Q: The target is a peptide ABC transporter substrate-binding protein from Gammaproteobacteria.

Target sequence: MISESDWKKFKKIREKALDKFCSLALEDIQEALNKKDADAHSRYLYVYKIVENNDKRLSLIFDDYRRSKARIQLALMVSSDLVDEQDLNVLSDDLQEFIAKNG

Starting nanobody, numbered sequentially along the chain: QVQLVESGGGLVQAGDSLTLSCAASGRTVSDYAVGWFRQHPGKEREFVASIVGPGGFTYYADSVKGRFTISRDDVKNMVYLQMNSLKPEDTAVYYCAASERLPLRGSAKYVDYWGQGTQVTVSS

The predicted pose of the binder on its target:
């Protein structure tokens, strides 16, 4: 179970992680649009597929935002390279150990 | 689940060509980013090439652009790597790789499924 102090820090970490996730997805979309040697229909379908696949991942990592899921969700964010190391360093020692083992 | 089986590796001379094949089972290759990584002796796995999405969009590492071509056969569920103008520095174990993260390029950390690898050796 997550401590209140860790929960407050997790909320800020999650906000940054979600923004990073979406920013990376938007970069992939822009690169796909820049593939000028493909026709418009193919580029449209590829963009759709990027969004669809990223939305599934977004749901897996970020949906069901509650205290009982926070430790597991943070581990998923860390394993997905969505969290700055400095933000992890301010969490309790117990949570940092959990993330080091599972993230 | 996806299973990946590579074939086509071997020993060749510098300047030769070689084609690697990757047979996928479980799901259709067009549903994933599928590609190739390679591991030089004593080094970490590095990205080589990938093919993704409807329309077969391709990505290449700078070291292989112009020499290697990745392609896909959606009916046979196969991915191919045509390697031309091989150099001794292309010597590595080549791994077929797949990811639900699109596109697959760069870090091996984002690969969800690996094959067992096939050795390519290029002698001078």

A: Every structure and outcome here is a computed prediction, unconfirmed by experiment.

Q: How would R101H change the binder's engagement with the target?

A: It weakens predicted engagement, so the starting design remains the current lead. In CDR3, R101 rests against target R57 despite their like charges. Histidine might ease that repulsion, but the variant has no reliable modelled placement, leaving the loss unexplained.

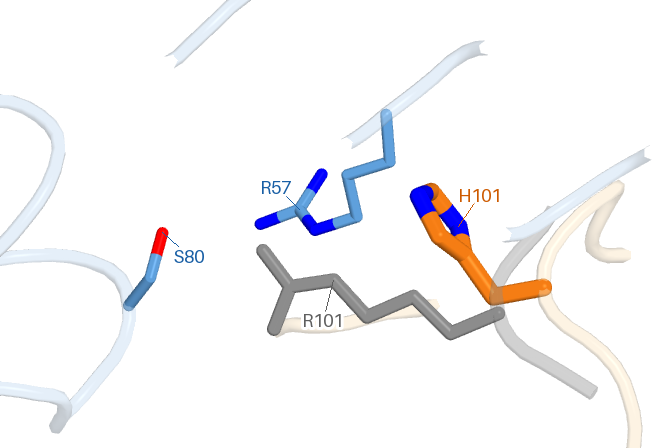
R101H near target R57 and S80, with the old side chain gray, the new one orange and target residues blue. Throughout, dashed lines are the polar contacts of just the one model drawn; the text follows the consensus of the predictions, so the two can differ.

Q: Does F57I leave binding better or worse than the current lead?

A: Better, by prediction, and it carries forward. Isoleucine at this CDR2 position touches the same target residues as phenylalanine: K35, A38, S42, R43 and Y46. The smaller, branched side chain may fit that patch more comfortably. Elsewhere, binder L102 trades contact with target N53 for Y46.

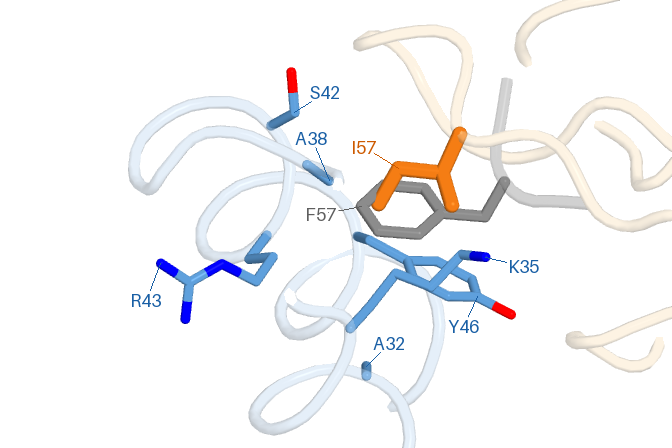
F57I among target K35, A38, S42, R43 and Y46.

Q: How should the E100W variant rank against the current lead?

A: Far above it in predicted binding, making it the new lead. This CDR3 position retains its backbone hydrogen bond to target N53, while tryptophan adds packing against F21, N53, N54 and R57. The broad ring probably covers surface that glutamate leaves exposed. Binder R101 also leaves target R57 for a salt bridge with D28.

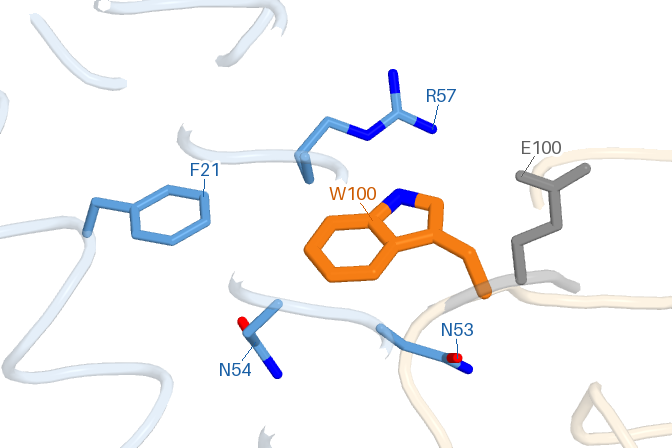
E100W beside target F21, N53, N54 and R57.

Q: Give me a call on L102H: keep, cut, or indifferent?

A: Cut; predicted binding worsens. This CDR3 leucine lies against target Y46, K49 and I50, whereas histidine only grazes D28. A polar ring seems poorly suited to that largely nonpolar patch.

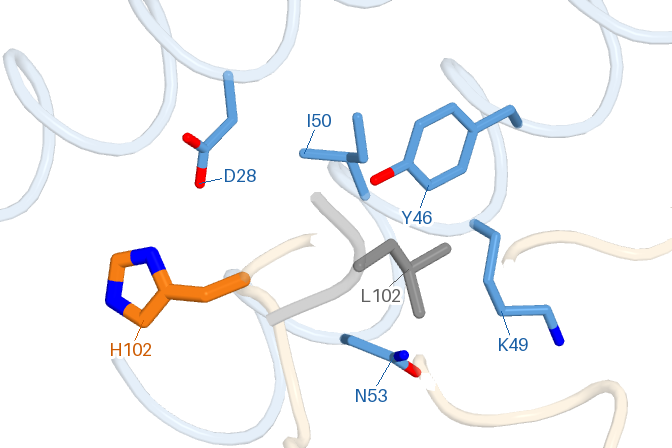
L102H with target D28, Y46, K49 and I50.

Q: How would S30R, Y32H and P103H together change engagement?

A: They strengthen it in the prediction, and all join the current lead. In CDR3, proline packs against target D28, E31 and I50; histidine concentrates on D28, adding a hydrogen bond. Binder R105 gains a salt bridge to target D28 as binder R101 loses its own. In CDR1, R30 newly brushes target K49, and position 32 makes no lasting contact either way. No single mutation can be credited.

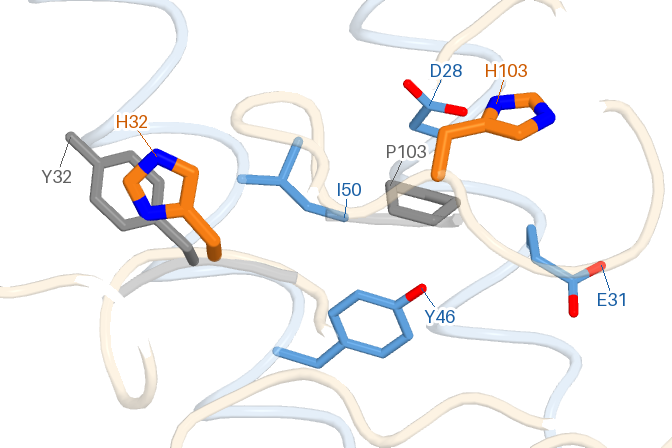
P103H and Y32H, with target D28, E31, Y46 and I50.

Q: Is binding better or worse with D31N, P54D and I57F?

A: Far worse, as modelled. In the current lead, CDR1's D31 forms a salt bridge with target K49, CDR2's P54 sits against target L45 and K49, and binder I57 occupies its usual patch. The variant cannot be placed with confidence, so its contacts offer no explanation.

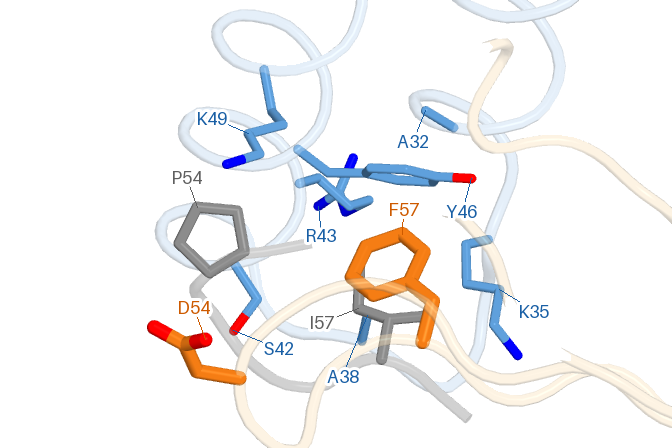
I57F and P54D, with target K35, S42, Y46 and K49.

Q: Where does I57F alone rank?

A: Far below the current lead in predicted binding. Phenylalanine keeps most of isoleucine's contacts but misses target R43. Binder Y59 also loses target E31, and binder L102 stops packing against target Y46, suggesting that the bulkier ring unsettles its neighbours.

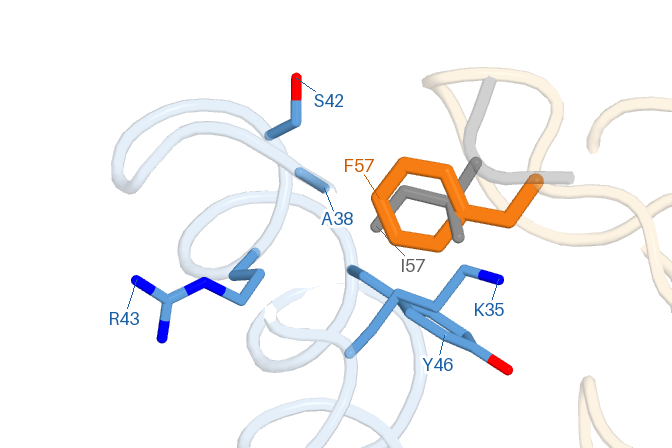
I57F against target K35, A38, S42, R43 and Y46.

Q: Keep, cut, or indifferent on D31N, H32Y and P54D?

A: Cut; expected binding falls sharply. Binder N31 offers target K49 a hydrogen bond in place of a salt bridge. Binder D54 hardly reaches that lysine and gives up proline's contact with target L45, while binder position 32 stays uninvolved. A looser hold around K49 is a plausible cause, though the mutations' effects cannot be separated.

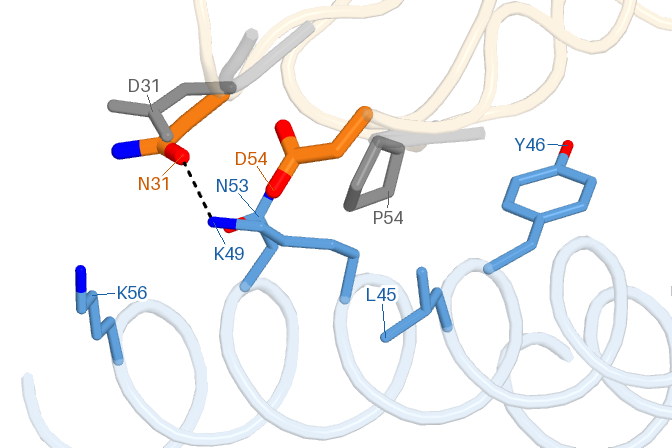
D31N and P54D near target L45, K49 and N53.

Q: What would D31N, I57F and R105K do to engagement?

A: They greatly weaken predicted engagement. Binder N31 lacks the salt bridge to target K49, and binder F57 misses target R43. In CDR3, lysine forms a salt bridge with target E31 instead of arginine's partner, D28. Since I57F alone is very costly, the others' share is unclear.

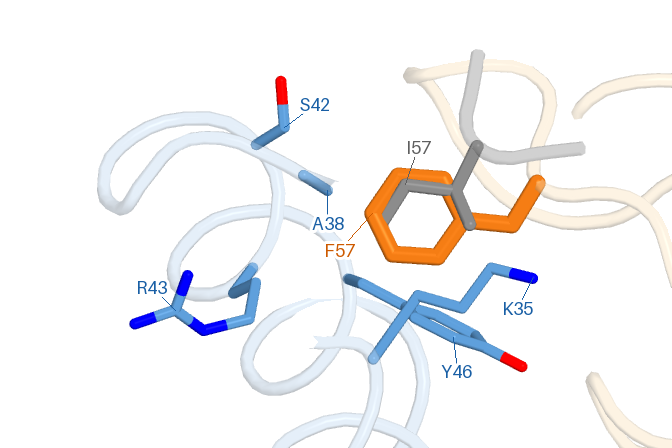
I57F, one of this variant's mutations, with target K35, A38, S42, R43 and Y46.

Q: Tell me whether Y59L leaves binding better or worse.

A: Much worse, by prediction. This CDR2 tyrosine lies against target E31 and K35 and hydrogen-bonds to E31. Leucine retains only K35, probably because it lacks both the reach and the hydroxyl.

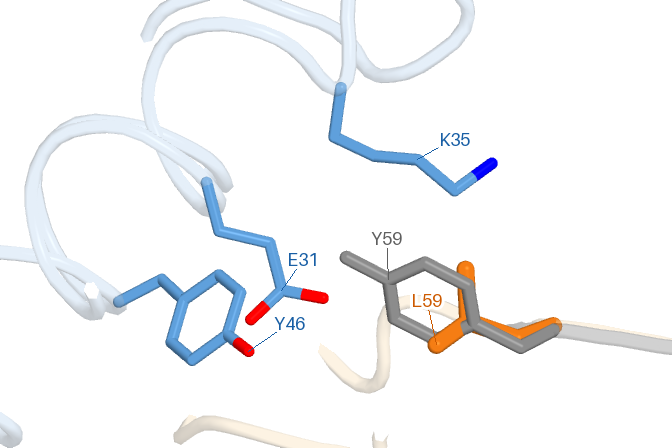
Y59L beside target E31, K35 and Y46.

Q: How should W100L rank against the current lead?

A: Far below it in computed binding. The backbone hydrogen bond to target N53 survives, but the packing against F21, N53, N54 and R57 disappears. Being hydrophobic is apparently not enough here.

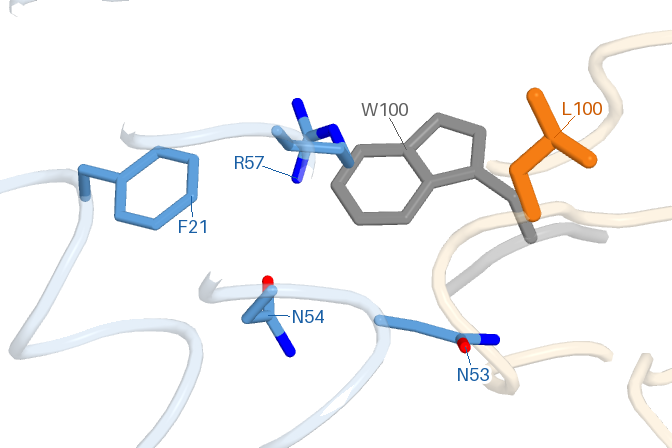
W100L with target F21, N53, N54 and R57.

Q: What is your call on V52L?

A: Cut; predicted binding drops steeply. Both side chains at this CDR2 position touch target Y46, though binder Y59 loses its packing against target E31. The longer leucine may crowd the site, but the contacts hardly explain so large a loss.

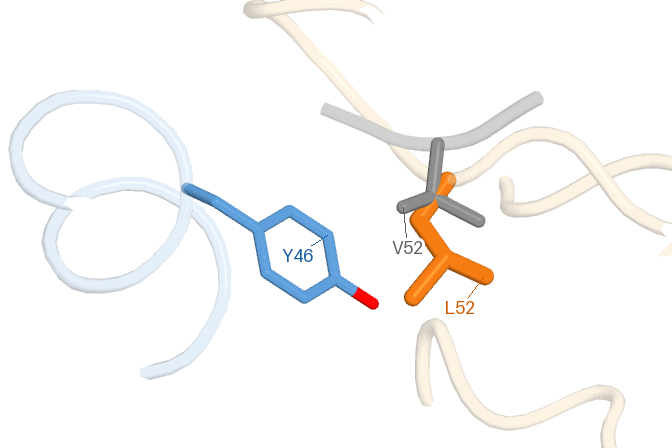
V52L next to target Y46.

Q: How would I57G, R101E and L102Y change engagement?

A: They are predicted to weaken it greatly, and no dependable bound arrangement emerges. Glycine removes the side chain that meets target K35 and its neighbours. Glutamate puts a negative charge where arginine skims target D28, and tyrosine adds bulk where leucine meets target Y46, K49 and I50. Any of these could contribute.

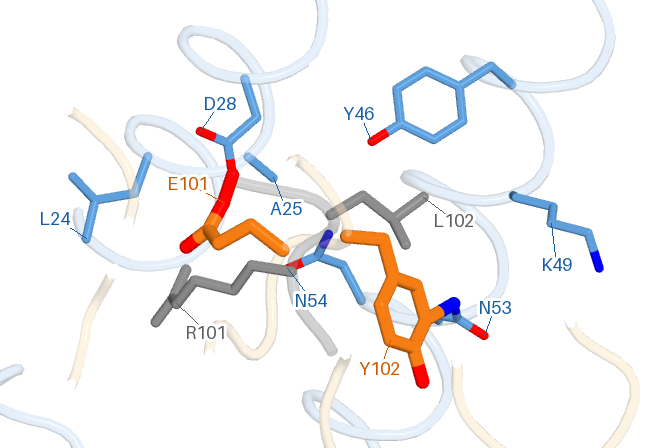
L102Y and R101E, with target D28, Y46, K49 and N53.

Q: Does Y59N bind better or worse than the current lead?

A: Far worse, as modelled. Asparagine hydrogen-bonds to target K35 but loses tyrosine's packing and its bond to target E31. Taken with Y59L, this suggests the position needs length and a polar tip together.

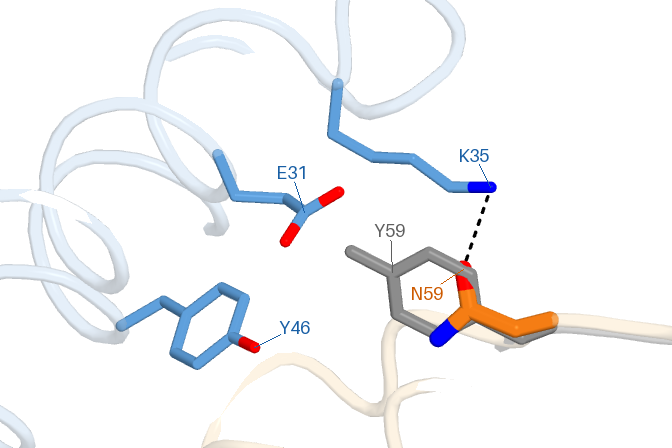
Y59N near target E31, K35 and Y46.

Q: Where does W100G rank?

A: Far below the current lead in expected binding. Like leucine, glycine preserves the backbone bond to target N53 and none of the ring's packing, again pointing to the value of tryptophan's broad surface.

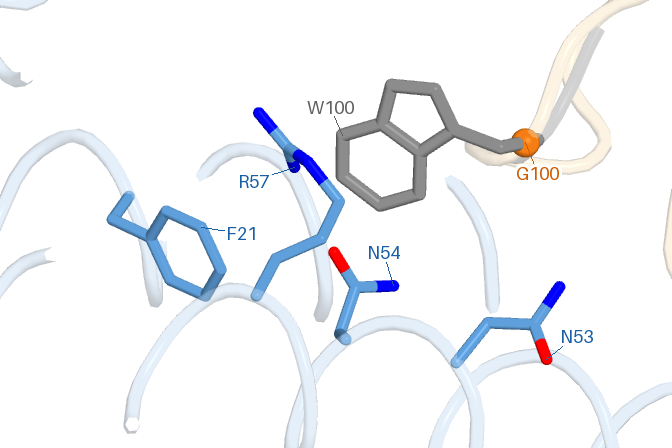
W100G beside target F21, N53, N54 and R57.

Q: Keep, cut, or indifferent on L102W?

A: Cut; predicted binding is much worse. Tryptophan keeps leucine's contacts and adds target N53, but the salt bridges from binder D31 to target K49 and from binder R105 to target D28 vanish. The larger ring may gain its contact by displacing other parts of the interface.

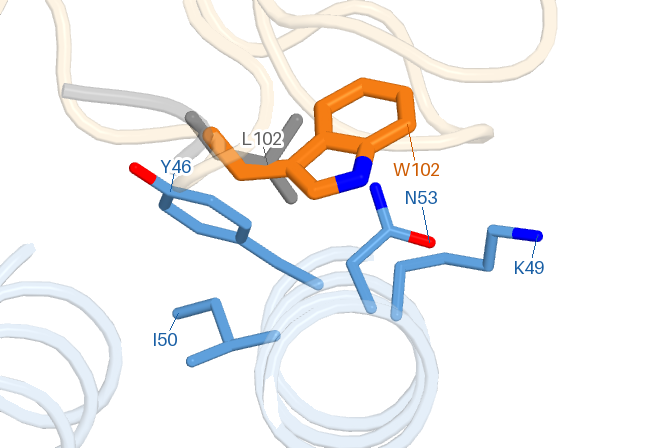
L102W among target Y46, K49, I50 and N53.

Q: How would D31A, I57M and R105L affect engagement?

A: They weaken it severely in the prediction. Alanine and leucine cannot form the current lead's salt bridges to target K49 and D28, and methionine replaces a compact side chain with a flexible one. The variant's placement is too uncertain to show new contacts, and no one mutation can be blamed.

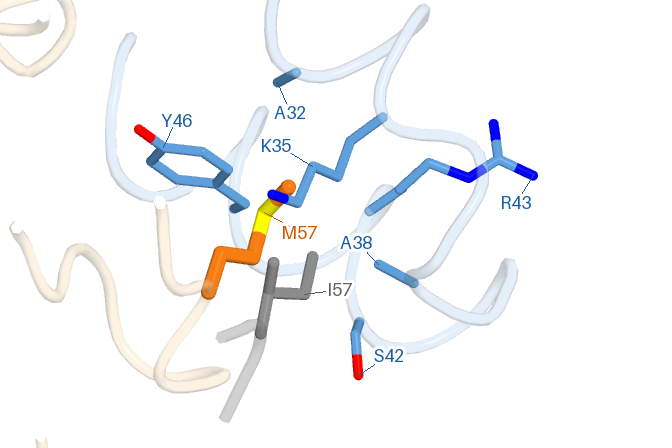
I57M with target K35, A38, S42, R43 and Y46.

Q: Which design comes out best overall?

A: The one carrying S30R, Y32H, F57I, E100W and P103H. Its predicted binding is far better than the starting design's, with moderate confidence in the modelled interface.

Final sequence: QVQLVESGGGLVQAGDSLTLSCAASGRTVRDHAVGWFRQHPGKEREFVASIVGPGGITYYADSVKGRFTISRDDVKNMVYLQMNSLKPEDTAVYYCAASWRLHLRGSAKYVDYWGQGTQVTVSS

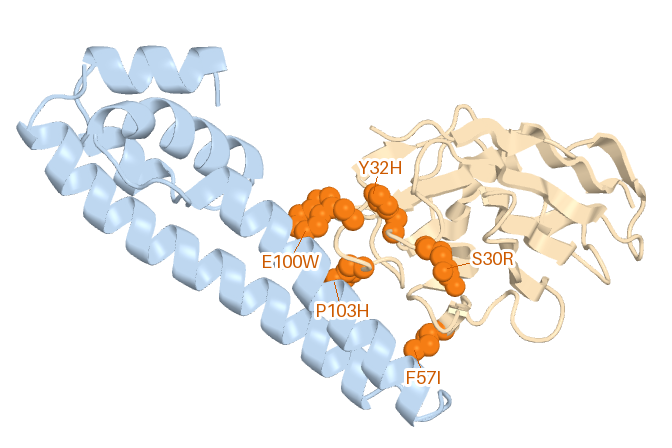
The final complex, with the target pale blue, the binder pale orange and side chains that differ from the start as orange spheres.

Q: What does this target want from a binder?

A: The predictions favor closely fitted side chains along a mostly helical surface. At binder position 100, that means a broad tryptophan over target F21, N53, N54 and R57. Around target Y46, they prefer modest aliphatic residues: the binder's V52, I57 and L102. Binder position 59 does best with tyrosine, whose ring and hydroxyl suit target E31 and K35.

They also favor designs that pair target K49 with binder D31 and P54, and target D28 with binder H103 and R105, although that evidence comes only from combined mutations.

They disfavor shrinking binder positions 59 or 100, enlarging 52, and placing phenylalanine at 57 or histidine or tryptophan at 102. Added bulk appears to help where it covers unused target surface, and to hurt where it disturbs contacts already in place.